Substitutions in a minibinder against a thermonuclease family protein

The target is a thermonuclease family protein from Rhodospirillales: MHVKRTLAWLFLTAALAPAAGAAPLRCPEDAEGGACVWGRAEGFEASAVQVRGLRIQLLGVQAPSPRDLCTNKTAKTEFACGRPANKRMGELLAKGVACDIMDVTGDTLYGRCRVAEGDLARMLVTAGLLRATKDGAYEPEQVAAMAGRKGLWAADIIPPKDWEAARRRSEKD

The starting design is a 77-residue minibinder: MTKEELIEFYVKLLRVIARQSDLPPEDLEDEDEEQGIKFNNFPKTEKSEKLYELFRNGELDKLSDEELRELLEDVFE

Here is the predicted structure of the unmutated complex.
Amino acid sequence: MHVKRTLAWLFLTAALAPAAGAAPLRCPEDAEGGACVWGRAEGFEASAVQVRGLRIQLLGVQAPSPRDLCTNKTAKTEFACGRPANKRMGELLAKGVACDIMDVTGDTLYGRCRVAEGDLARMLVTAGLLRATKDGAYEPEQVAAMAGRKGLWAADIIPPKDWEAARRRSEKD
Amino acid sequence: MTKEELIEFYVKLLRVIARQSDLPPEDLEDEDEEQGIKFNNFPKTEKSEKLYELFRNGELDKLSDEELRELLEDVFE
């Protein structure tokens, strides 16, 4: 059986696929919600994006309060608890965003946003940078982030009290 | 969404877009650019063209919520 030669050839062809750099993010014809917006975006605070001037709060997540201070015990530094989420969001938004607008309350748009790497809110919860809401889609990701000590769940971080309370509830369940 | 839910959603959404967005007036149905906005259940009719004209002219902000609701009810008939 001389299958080994075929595998080597396949490695060469896989290296020639730069077009997997993806089509621009666009709203699909069958997008969820009543509207969809796409384009260049920036992170806004810890859990929203701004695209086409519209501020869209991510559904299913909770950001730390803007006043919450976290401590890195190893570095002996304090930082705004939402800053890691805002920074990571900026990295993930580099190739644009597409957001399904699912709800409007007052002047606030709420949506689900995708970046080139996938669902933005899911990635932020998985990284331990935002919490999931109780009825949101991302509770499994939060459980995994807590178990893996990711982001603000890390052992050398003193997080806000509500993060400690969430961990205690998860351990009882 | 029901028709009533869509109308209320669009009343609120169009108000926010008129106040916050940086959309050029002609871009409501811009599918060919690197950025844009798309309304997923919005009929393309002569009645909806009136709404687009109000948006393009910057006049949506001048309608009351009830006036905008009535216009949208005509659009979705």

The site has three parts. The binder's first helix lies across target G34, L54, I101, V104 and L109, with binder R19 forming a salt bridge to target D107. Binder loop residues D22, L23 and Q35 gather around target R52. A short binder strand, G36 to K38, pairs backbone to backbone with target C36 and W38, and binder N40 meets the target's A31 to A35 stretch. All structures and binding outcomes here are computed, not measured. Substitutions always refer to the binder.

Trial 1 is D22E + Q35F, and computed against the best design so far, the starting sequence, it is flat for binding. The longer E22 keeps its backbone hydrogen bond to target R52 but loses the salt bridge. F35 rests against target V51 as well as R52, so added nonpolar contact may offset the lost charge pair.

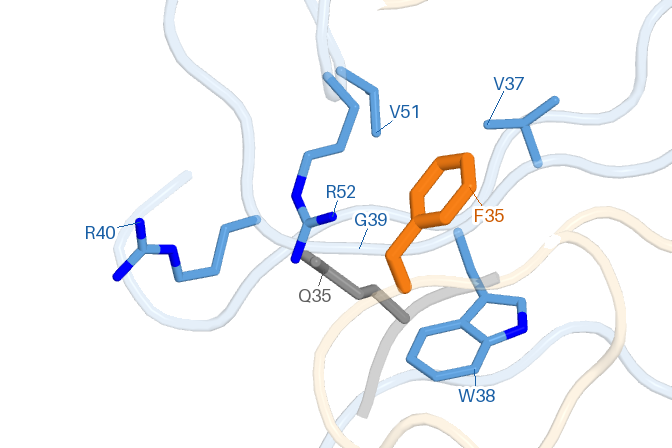
Q35F near target V51 and R52, with the old side chain gray, the new one orange and target residues blue. Here and below, any dashes link polar atoms that lie close in one sampled model; the text counts only contacts that most of the models share.

When F9V + S21D + L23Y is introduced in trial 2, predicted binding is weakened. In the helix, F9 covers target G34, I101, D103 and V104, whereas the smaller valine reaches only I101 and V104. Y23 still meets target R52, but D21 gives up serine's contact with target L54, and binder I17 loses that leucine too. Thinner packing is a plausible cause, though no single substitution can be blamed.

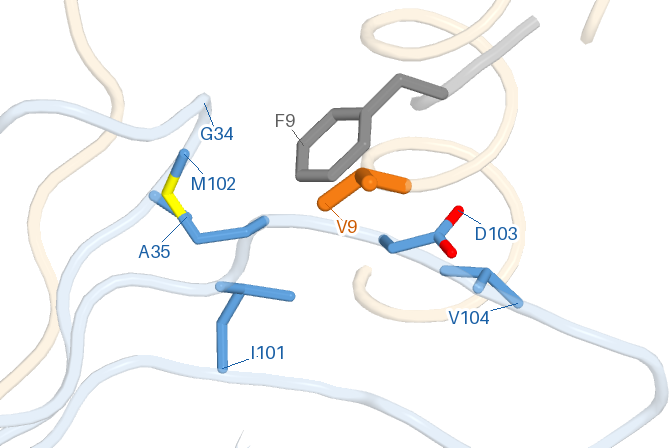
F9V beside target G34, I101, D103 and V104.

In trial 3, P24A + Q35N is neither a gain nor a loss in modelled binding. Loop position 24 only grazes target R52 as either proline or alanine. The shorter amide at 35 keeps R52 and adds target G39, without apparent benefit.

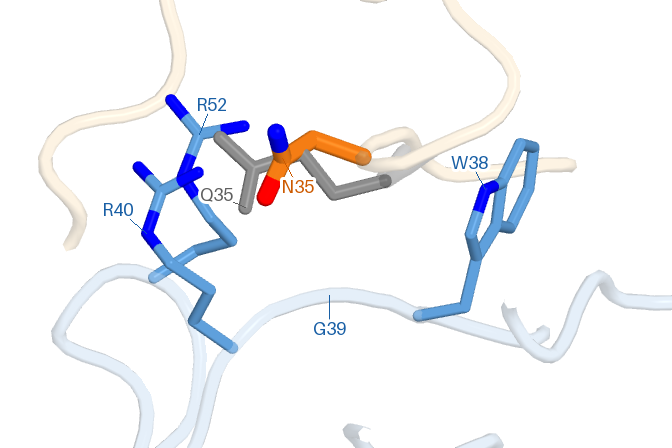
Q35N near target G39 and R52, with the old binder overlaid on the new pose.

The effect of Y10F + G36D in trial 4 is a reduction in predicted binding. Phenylalanine still lies against target G34 but lacks the hydroxyl that hydrogen-bonds to its backbone. D36 preserves strand pairing with target W38, while binder L23 slips off target R52. Either the missing hydroxyl or the new charge on the strand could be responsible.

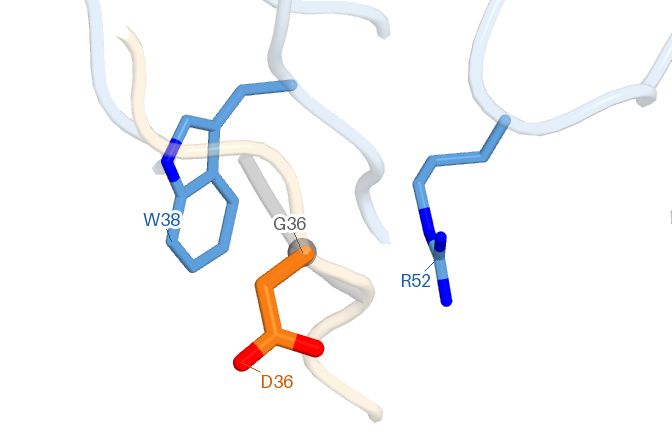
G36D with target W38 and R52.

Computed against the best design so far, E33K + Q35G in trial 5 comes out level. K33 gains a hydrogen bond from its backbone to target R26, while glycine removes the side chain that leaned on target R52. Glutamine itself seems dispensable here.

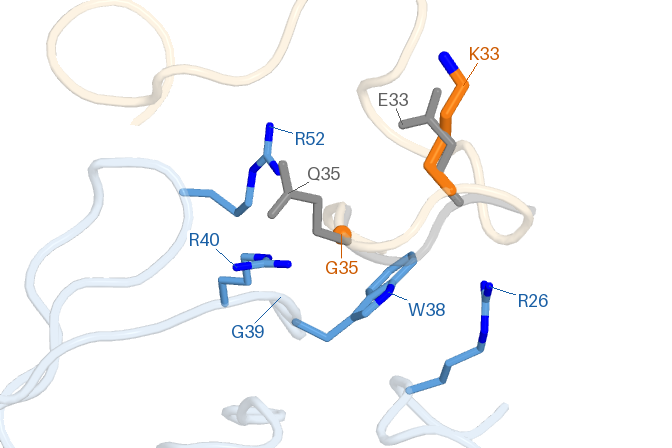
Q35G and E33K near target R26, W38 and R52.

When trial 6 introduces D22W + K38I, predicted binding is essentially unchanged. W22 makes no lasting contact, giving up aspartate's hold on target R52. I38 loses lysine's salt bridge and hydrogen bond to target E29, but keeps the strand pairing and settles against target C27 and W38. Isoleucine's branched side chain suits strands, and its packing may compensate for the lost polar contacts.

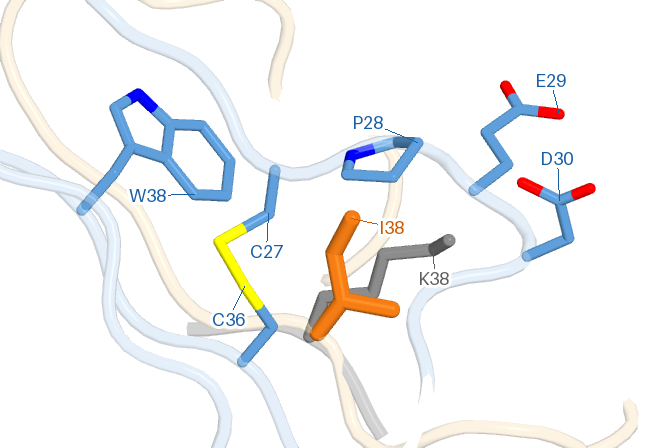
K38I among target C27, E29, C36 and W38.

For modelled binding, E31P + Q35N + K38V in trial 7 is neither a step forward nor a step back. P31 and V38 both touch target W38, and N35 hydrogen-bonds to target R52. The salt bridge to target E29 is again lost while the backbone pairing with target C36 survives, suggesting that position 38 does not need a charge.

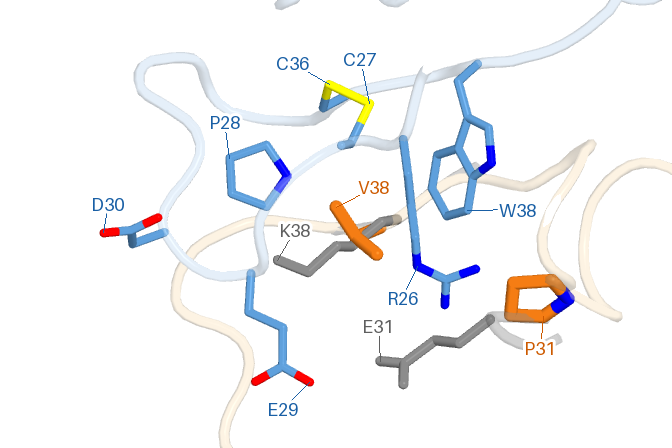
K38V and E31P near target E29, C36 and W38.

The predicted effect of F9L + E34S + K38M in trial 8 is neutral. L9 keeps only target D103, S34 stays peripheral, and M38 lies along target C27, P28 and E29. The pose shifts, bringing binder L13 onto target G34 and binder E33 into a salt bridge with target R26. A smaller residue at 9 can therefore be tolerated, perhaps because other contacts take over.

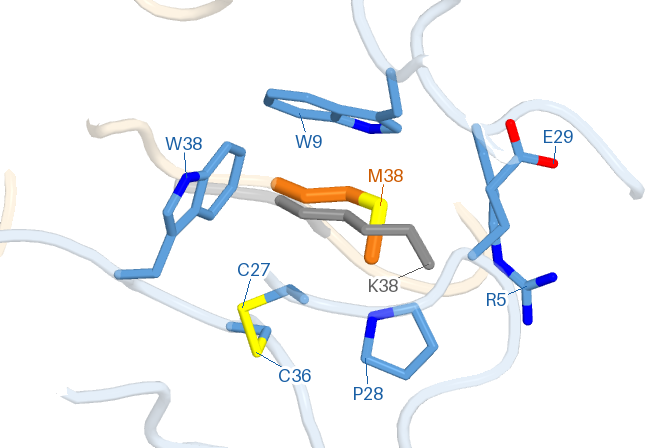
K38M beside target C27, P28 and E29, with the old binder overlaid on the new pose.

Trial 9, D22E + E33F + G36L, is computed to be flat for binding. E22 again trades away the salt bridge to target R52, this time touching target G53, and F33 finds no stable partner. L36 keeps its backbone bond to target W38, so a lack of room for a side chain is unlikely to explain trial 4.

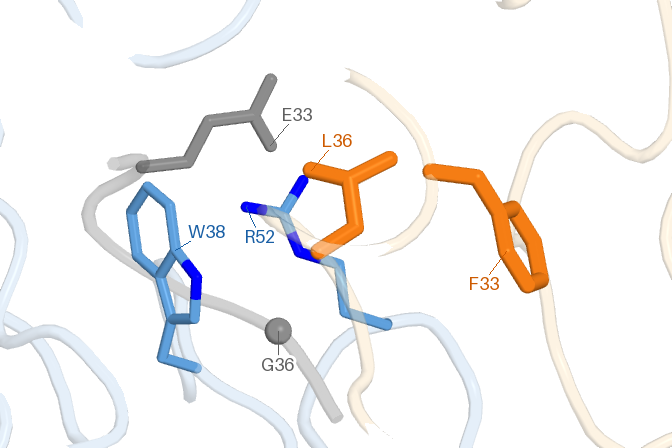
G36L and E33F with target W38 and R52, the old binder overlaid on the new pose.

When E33S + Q35N is introduced in trial 10, predicted binding is improved. Where glutamate was marginal, S33 hydrogen-bonds through its backbone to target W38. N35 sits against target G39 and R52 and hydrogen-bonds to the backbone of target R40. Short polar residues may let this loop settle closer to the target strand. Q35N brought no gain in trials 3 and 7, so serine or the combination probably matters. Both substitutions are carried forward into the new best design so far.

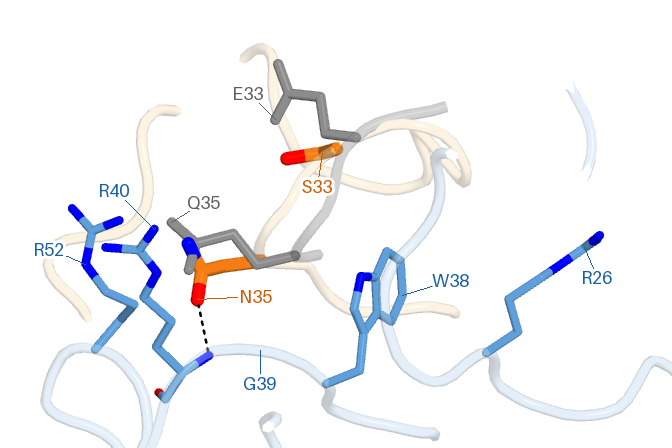
Q35N and E33S beside target W38, G39, R40 and R52.

In terms of predicted binding, E31S + F39Y + N40L in trial 11 is a step backward. S31 has no lasting contact, and Y39 rests on target A35. Leucine keeps the backbone bond to target G34 but cannot supply asparagine's hydrogen bonds to the backbone of target E32 and G33. A flexible, greasy side chain may suit this polar turn poorly, although binder E34 also loses a salt bridge to target R40.

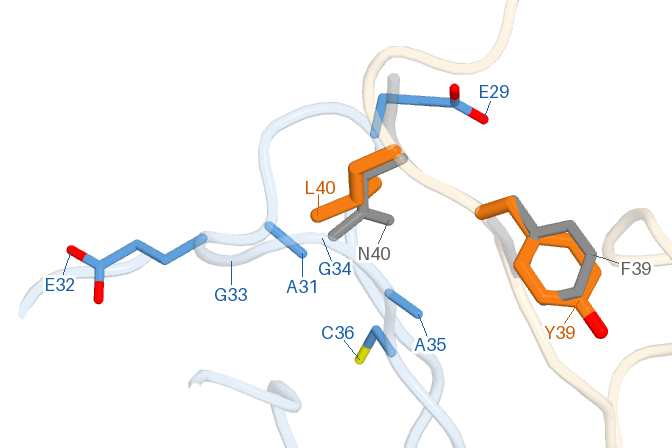
N40L and F39Y along target E32, G33, G34 and A35.

The effect of E31Y + N40P in trial 12 is a large reduction in predicted binding. Y31 gains packing and hydrogen bonds at target R26 and E29. Proline has no backbone NH or polar side chain, and here it loses all of asparagine's hydrogen bonds and only brushes target A31, G33 and G34. The tyrosine's new contacts apparently do not make up for the loosened end of the strand.

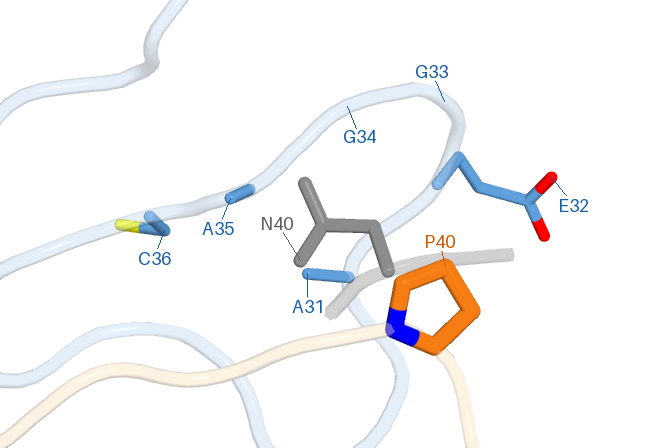
N40P near target A31, E32, G33 and G34.

Computed against the best design so far, V16T + K38I in trial 13 is negative for binding. In the helix, T16 keeps target L109 but loses D107. I38 exchanges a hydrogen bond to the backbone of target P28 for packing on target C27 and W38. Helix contacts are reshuffled, with binder F9 leaving target I101, but the contacts offer no clear explanation.

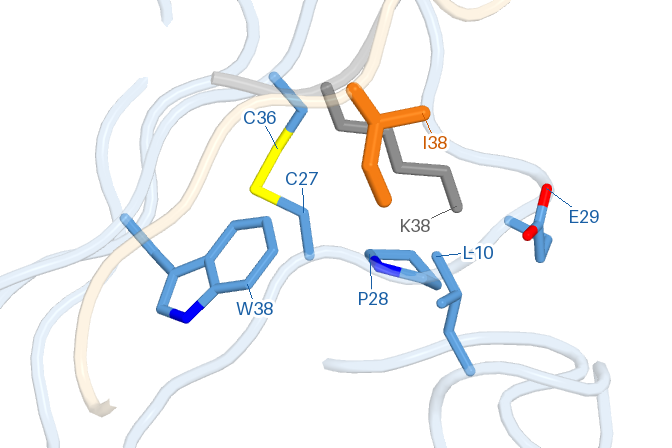
K38I beside target C27, P28, C36 and W38.

When V16T + E31Y is introduced in trial 14, modelled binding stays about the same. Threonine, shaped like valine but more polar, now touches target V104 and L109. Y31 lies on target W38 and hydrogen-bonds through its backbone to target R26. Both substitutions have appeared in weaker designs, so neither is harmful in every setting.

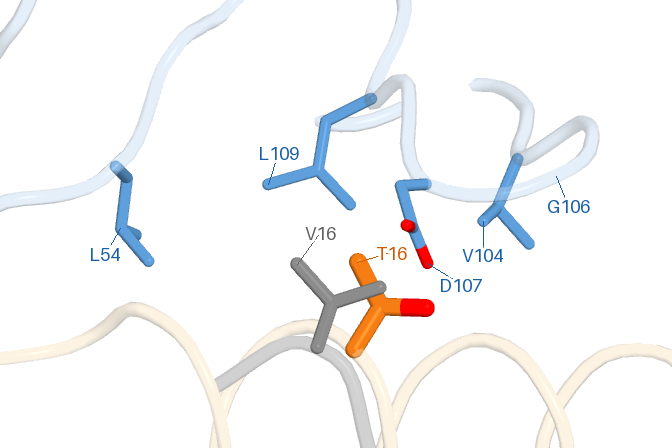
V16T among target V104, D107 and L109.

In trial 15, V16T + K38I + N40P is a predicted improvement over the best design so far. T16 reaches target V104, D107 and L109, and I38 lies against target C27, E29 and W38. P40 again gives up asparagine's hydrogen bonds, but now nestles against target A31 and A35. This design differs from trial 13 only by N40P, so proline makes the difference in this background. Set beside trial 12, that suggests its rigid ring helps when the surrounding residues let it seat on the alanines. All three substitutions are carried forward.

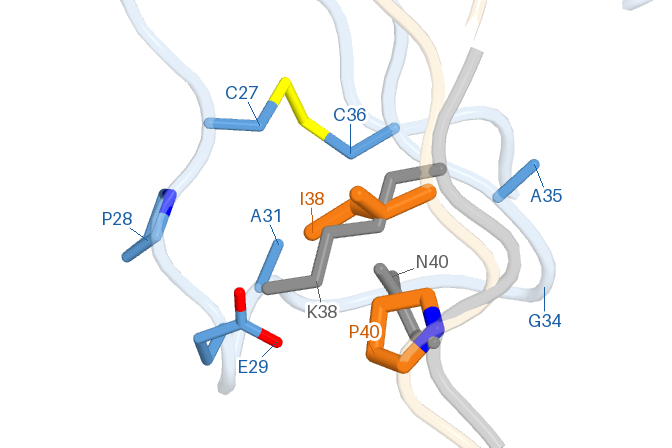
K38I and N40P beside target C27, E29, A31 and A35.

The effect of E31Y + N41D in trial 16 is a large drop in predicted binding. Y31 makes a backbone hydrogen bond to target R26. D41 abandons asparagine's hydrogen bond to the backbone of target G33 and forms a salt bridge with target R5, outside the site. The pose shifts, and binder Y10 loses its hydrogen bond to target G34. The new charge pair may pull the binder out of place.

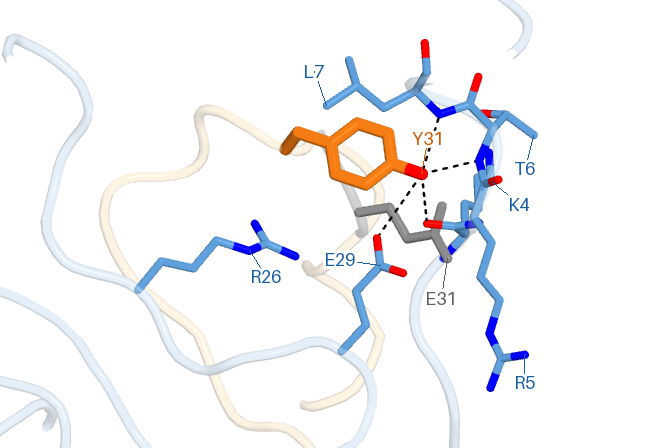
E31Y near target R26 and E29, with the old binder overlaid on the new pose.

Computed against the best design so far, D30N + E31Y + D32S in trial 17 is strongly negative for binding. These loop positions have little contact before or after. Farther away, binder T16 loses target V104 and binder I17 loses target L109, but the contacts do not account for so large a drop. Every design combining Y31 with P40 fares far worse, which hints at an incompatibility without proving one.

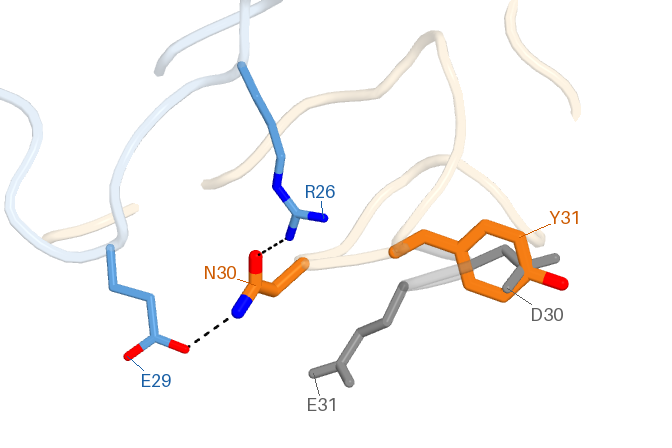
D30N and E31Y near target R26 and E29, with the old binder overlaid on the new pose.

The best design overall comes from trial 15 and carries V16T + E33S + Q35N + K38I + N40P. It is predicted to bind far better than the start, with a confidently modelled interface.

Its sequence is: MTKEELIEFYVKLLRTIARQSDLPPEDLEDEDSENGIIFPNFPKTEKSEKLYELFRNGELDKLSDEELRELLEDVFE

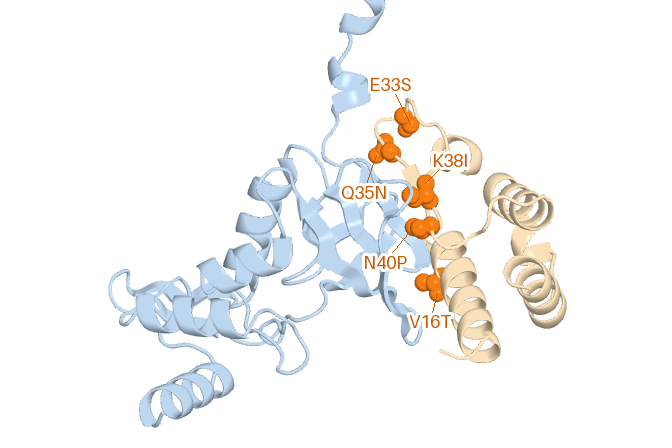
The final complex, with the target pale blue, the binder pale orange and the side chains that differ from the start as orange spheres.

The predictions favor a binder that covers the target's nonpolar patch with its helix and pairs a strand with target C36 and W38. On the helix, that means aromatic F9 and Y10 around target G34, with the tyrosine hydroxyl retained, a small branched residue at 16, and I17 against target L54 and L109. Binder R19 and Q20 provide polar contacts to target D107, though neither was varied.

Along the strand and its loops, the predictions favor short polar residues together at 33 and 35, isoleucine at 38 in company with T16 and P40, and a neutral amide at 41 for the backbone of target G33. The salt bridges from binder positions 22 and 38 appear expendable. The substitutions to avoid, each seen only in combination, are Y31 alongside P40, aspartate at 21, 36 or 41, valine at 9, phenylalanine at 10 and leucine at 40.